Fitting a minibinder to an Lsm14-like domain

How can a small helical protein grip a surface crowded with charged and polar groups? Burying such groups costs them their water, so a binder must repay them with partners while covering what nonpolar surface there is. This site, spread over a strand, loops and a helix, belongs to an Lsm14-like N-terminal domain-containing protein from a Planctomycetota bacterium.

Target: MESWKAYVGQVVVVDTDSQFVYLGTLKEAGERFVVLADADAHDARQSASTKEQYVMDTKRFGVKPNRREVAVRTELVVSLSRLEDVVLY

Starting binder, 85 residues: SRLALFEKQVDQLEGFSPEEKAAFKAFIKKQGIDSPEYKGMSLAEVMKSIGLTLSQAKSPEEYKEYRLYIFLIDRFVIHYKRVMQ

Modelled complex:
Amino acid sequence: MESWKAYVGQVVVVDTDSQFVYLGTLKEAGERFVVLADADAHDARQSASTKEQYVMDTKRFGVKPNRREVAVRTELVVSLSRLEDVVLY
Amino acid sequence: SRLALFEKQVDQLEGFSPEEKAAFKAFIKKQGIDSPEYKGMSLAEVMKSIGLTLSQAKSPEEYKEYRLYIFLIDRFVIHYKRVMQ
């Protein structure tokens, strides 16, 4: 948790152990919630692409927000990374 | 027409530039989505059926364009299903 606070203000990829992945600007990395602003709450089951391809395409073409703000339970987060650190291939 | 409905819905997509939307419209127009082969299909079904792949690109420029169009097709289908529910 404390290491994720260093990413506040940056665009991050929040992966979960579900079909959802969240891309947006990190506002808060707390004990109970990770809060993103201007985020796309993306349901990979509604998409023809994998989470991986969606994340790479979002780095290429920009975040397309559907939530002004979203709080994700910290316990459901598998990983958090900066969008700029996503490797394109 | 199906093309007219398509163009109206592309204009409603958030986060894409006018240039990206115009290129996408031109590309889809060339696919002939008003063709009789698509009779009875919803616009979402037609868009999914285009089957665009990166292996079809014959140049680095086409590769970049097709990557955008594949992404836009997916975002369009998601948008269209939400709007037309």

All structures and outcomes here come from computation, with nothing measured by experiment. Each step mutates the binder and is compared with the incumbent, the best design so far.

Binder G15, in a loop, makes a backbone hydrogen bond to target K64. How does G15Q rate for predicted binding? Highly beneficial. Glutamine packs against K64, probably supplying contact surface that glycine lacks. This variant becomes the incumbent.

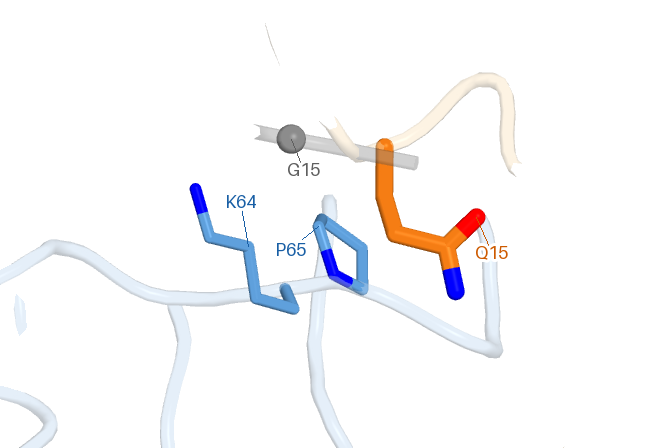
G15Q beside target K64 and P65, with the old side chain gray, the new one orange and target residues blue. These views use one predicted model apiece and draw its polar contacts as dashes; the text goes by what most predictions agree on, which may be fewer bonds.

On binder helix 4, D74 hydrogen-bonds to target S47 and the A48 backbone. Does D74N reduce predicted affinity? Yes, sharply. No reliable pose emerges, so D74 stays. Asparagine is similar in size, which suggests that this loop needs the charged carboxylate and its two accepting oxygens.

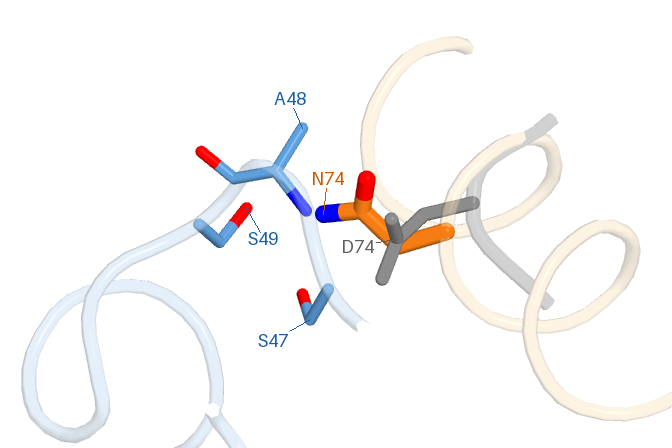
D74N laid onto the earlier pose, near target S47, A48 and S49.

E20, on binder helix 2, forms a salt bridge with target K64. What is the predicted consequence of E20Y? A steep decline. The complex cannot be placed with confidence, plausibly because tyrosine offers the lysine no countercharge. E20 remains.

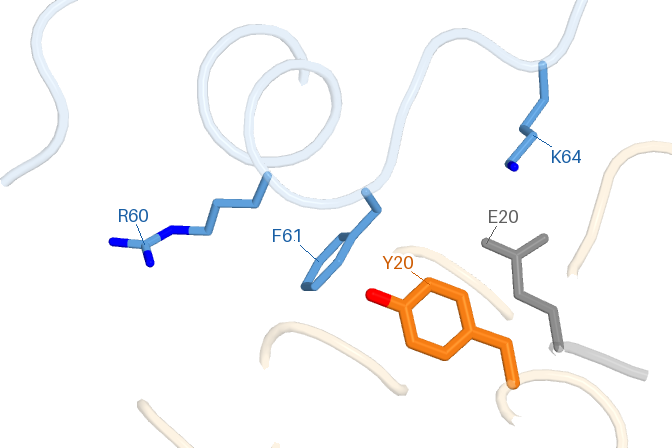
E20Y with target R60, F61 and K64.

Binder F71, on helix 4, lies against target D57, T58, F61 and K64. Is F71K expected to improve or worsen binding? Worsen it greatly. No dependable pose is found, and F71 is kept. A flexible, charged chain is probably a poor substitute for a broad ring here.

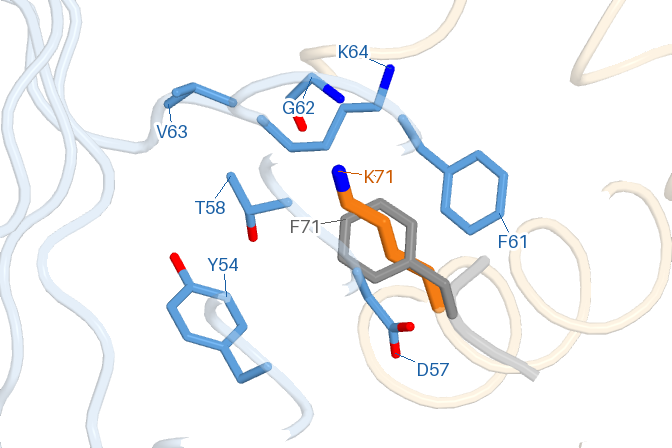
F71K laid onto the earlier pose, with target residues including D57, T58, F61 and K64.

Binder Q15 rests on target K64, while binder Y63 only grazes target Q53 and R60. How does Q15E/Y63R rate in the prediction? Harmful. E15 still packs against K64, but R63 finds no steady partner. The binder also loses its R67 salt bridge to target D57, F71 contact with T58 and R75 hydrogen bond to H42. Neither mutation can be blamed individually, and both are dropped.

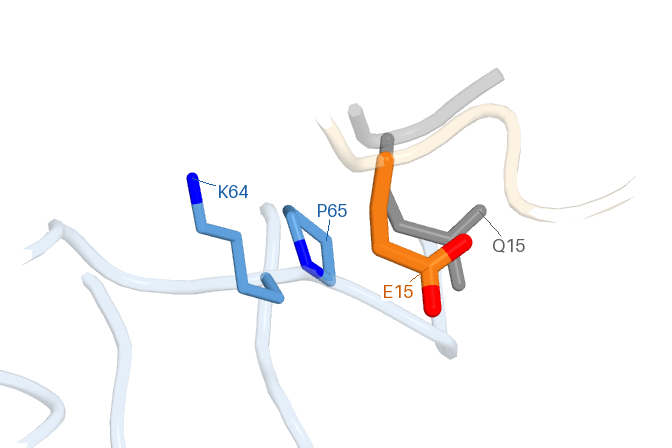
Q15E beside target K64 and P65.

On helix 4, binder L68 touches target F61, and binder I78 touches target Q46 and S47. Does L68F/I78Q lower modelled affinity? No, it raises it. F68 keeps the F61 contact, while Q78 lies against target H42 and D43 and hydrogen-bonds to the D43 backbone. Binder K48, Y63 and R67 gain hydrogen bonds to target Q46, Q53 and S49, respectively, though D74 loses its bond to A48. Binder R67 also leaves target F61 and the like-charged R60. Aromatic packing and a better polar match may both help, but their shares are unknown. The pair enters the incumbent.

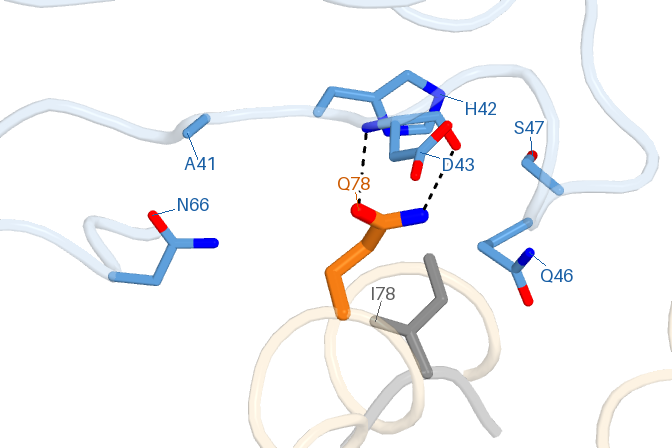
I78Q among target residues including H42, D43, Q46 and S47.

Binder R75 forms a salt bridge with target D40, hydrogen-bonds to H42 and packs against Y54 and K64. What does R75Q do to predicted binding? Weakens. Glutamine hydrogen-bonds to D40 and touches K64, but the charge pair is gone, as is the salt bridge from binder K81 to target D43. Arginine's charge and reach both seem useful, and it stays.

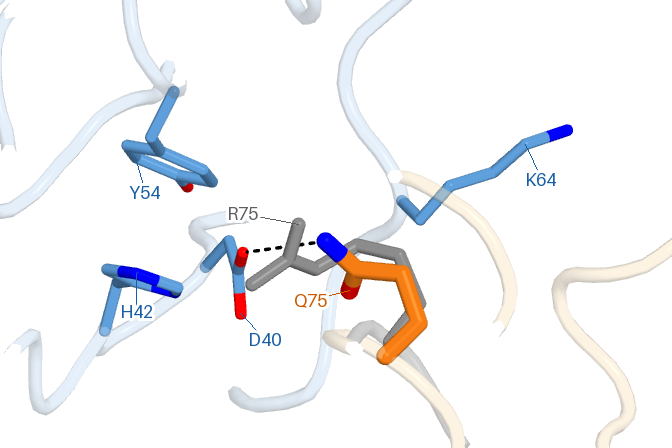
R75Q with target D40, H42, Y54 and K64.

Binder Q15 now packs against target K64, bonds to it through the backbone, and hydrogen-bonds to the P65 backbone. Does the reversion Q15G improve or worsen computed binding? It worsens it. Only the backbone bond to K64 survives, and binder Y63 and R67 lose contact with target Q53. This supports a role for the glutamine side chain, which is retained.

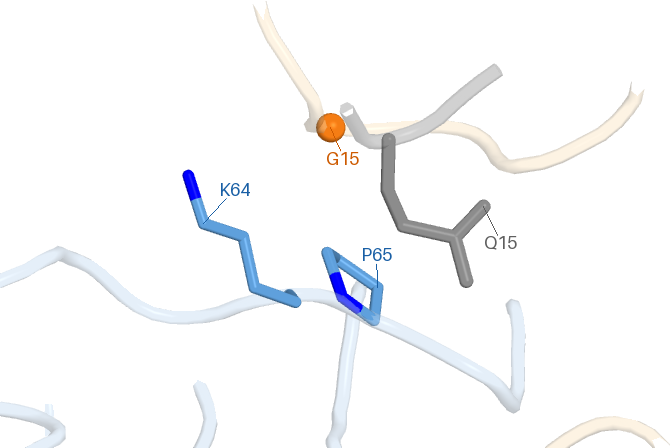
Q15G beside target K64 and P65.

In this incumbent, binder D74 hydrogen-bonds to target S47 and S49 and touches H42. How does D74N rate for predicted binding here? Very harmful. The binder adopts another pose, with N74 bonded to the backbone of target G9. Again the carboxylate appears to anchor the original arrangement, so D74 is kept.

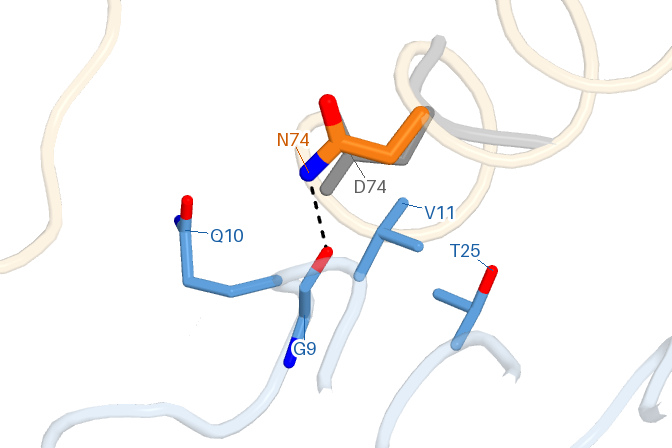
D74N near target G9, Q10, V11 and T25, with the old binder laid onto the new pose.

Binder F71 still covers target D57, T58, F61 and K64. Does F71M reduce expected affinity? Yes, severely. The modelling settles on no convincing pose, and the mutation is discarded. Methionine is nonpolar, so greasiness alone seems insufficient.

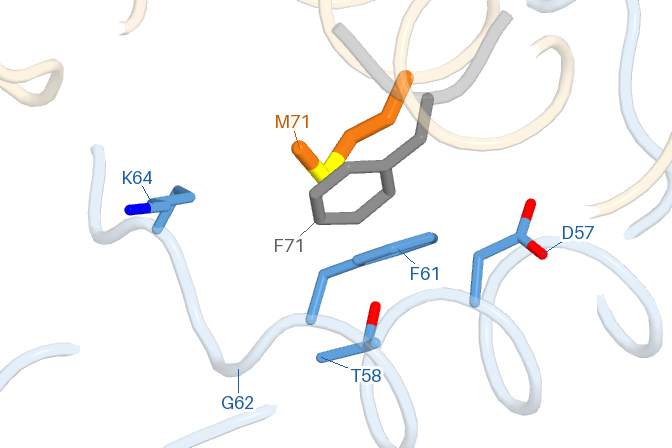
F71M with target D57, T58, F61, G62 and K64.

Binder E20 remains paired with target K64. What does the prediction make of E20K? A large decline. There is no trustworthy pose, and E20 stays. Lysine could repel K64, but since neutral tyrosine also fares badly, losing the acid may be enough.

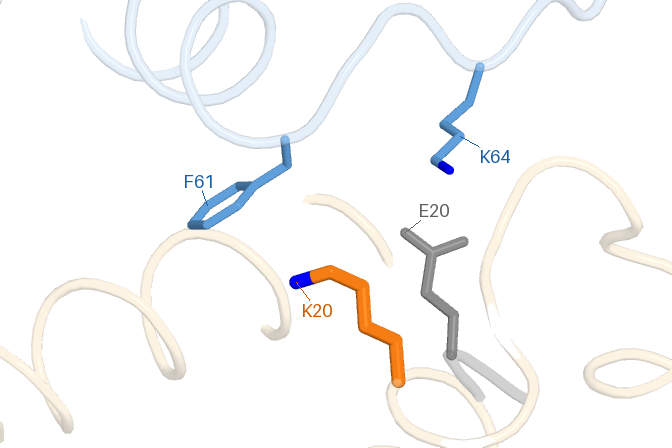
E20K laid onto the earlier pose, near target F61 and K64.

Binder Q78 touches target H42 and hydrogen-bonds to the D43 backbone. Will Q78Y improve or worsen predicted binding? Worsen it markedly. Tyrosine instead meets target N66 and hydrogen-bonds to target R67. Binder F71 gains contact with target Y54, but the binder's Y63 bond to Q53 and K81 salt bridge to D43 disappear. The ring may be too bulky for glutamine's niche, and Q78 remains.

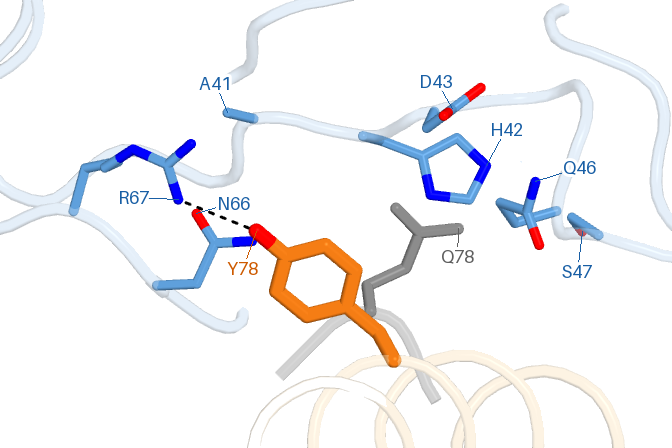
Q78Y among target residues including H42, D43, N66 and R67.

Binder V77, on helix 4, just brushes target Q46. How does V77I rate for modelled binding? Beneficial. Isoleucine packs against Q46, its extra carbon probably closing a gap. On helix 3, binder K48 trades its Q46 bond for one to the target R45 backbone and touches S47, while binder L52 meets target A48. Although the binder's Y63 bond to Q53 and D74 contact with H42 are lost, I77 joins the incumbent.

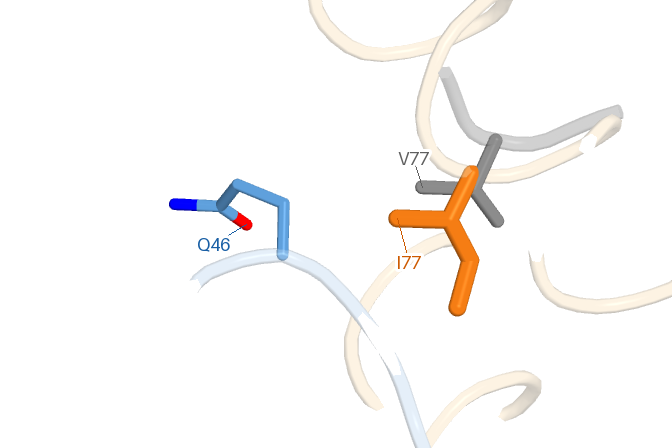
V77I beside target Q46.

Binder F16, in a loop, skims target K64, and binder I77 leans on target Q46. Does F16M/I77V reduce predicted affinity? Yes, greatly. M16 has no stable target contact, V77 scarcely reaches Q46, and binder Q78 loses a bond to the Q46 backbone. The fall exceeds the earlier gain from V77I, hinting that F16 matters too, though its slight contact does not explain why. Both mutations are dropped.

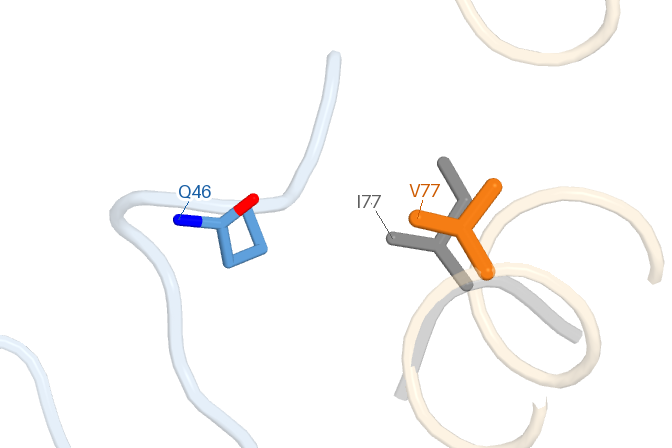
I77V beside target Q46.

Binder F71 packs against the target helix and K64, while binder D74 hydrogen-bonds to target S47, A48 and S49. What is the computed consequence of F71L/D74A? A major decline. The pose changes, leaving A74 against target R60 and L71 hardly reaching it. Two apparent anchors go at once, so this step cannot apportion the loss. The incumbent stands.

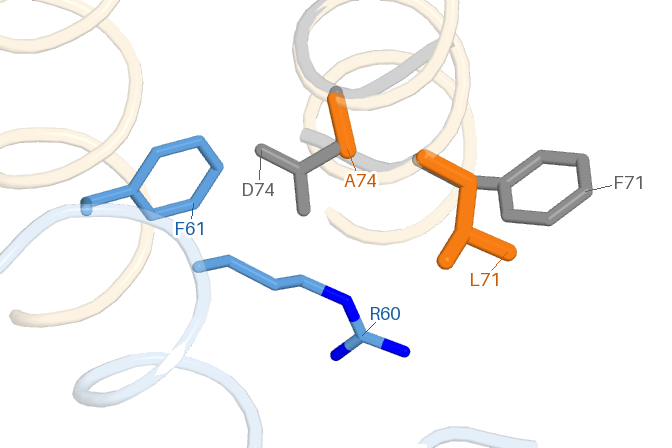
F71L/D74A near target R60 and F61, with the old binder laid onto the new pose.

Binder F71 spans target D57, T58, F61 and K64. Does F71L alone improve or worsen predicted binding? It worsens it greatly. No credible pose appears even with D74 present, so F71 stays. Together with lysine and methionine, leucine suggests that this patch needs a flat aromatic ring.

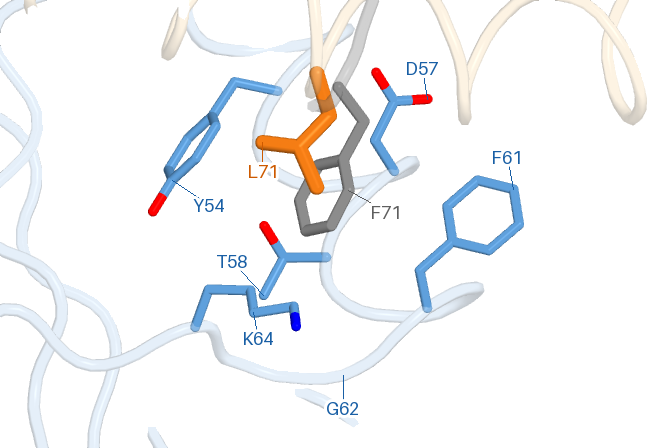
F71L with target residues including D57, T58, F61 and K64.

The best design overall carries G15Q/L68F/V77I/I78Q. It has a confidently modelled interface and is predicted to bind far better than the start.

Final binder: SRLALFEKQVDQLEQFSPEEKAAFKAFIKKQGIDSPEYKGMSLAEVMKSIGLTLSQAKSPEEYKEYRFYIFLIDRFIQHYKRVMQ

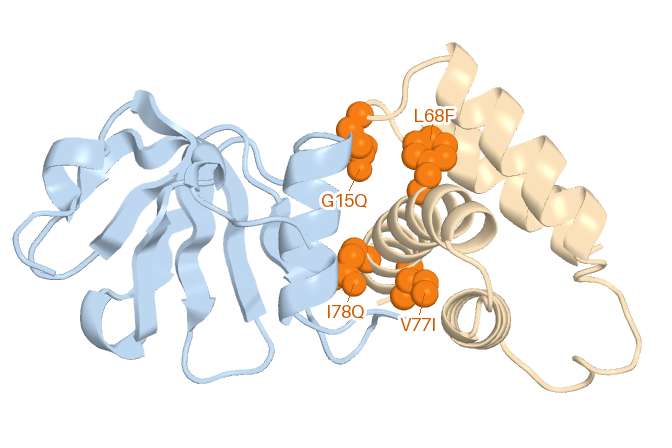
The final complex, with the target pale blue, the binder pale orange and side chains that differ from the start as orange spheres.

For this target, the predictions favor a binder with an aromatic F71 against target D57, T58, F61 and K64, and three charged anchors: D74 at the target's S47 to S49 loop, E20 opposite target K64, and R75 opposite target D40. Around these, they favor glutamine at binder position 15 beside target K64 and the nonpolar reach of isoleucine at 77 toward target Q46. Binder F68 against target F61 and Q78 near target H42 and D43 are favored as a pair, and binder F16 is probably worth keeping. They argue against neutralizing or reversing the charged anchors, replacing F71 with a nonaromatic chain, shrinking positions 15 or 77, and putting tyrosine at 78.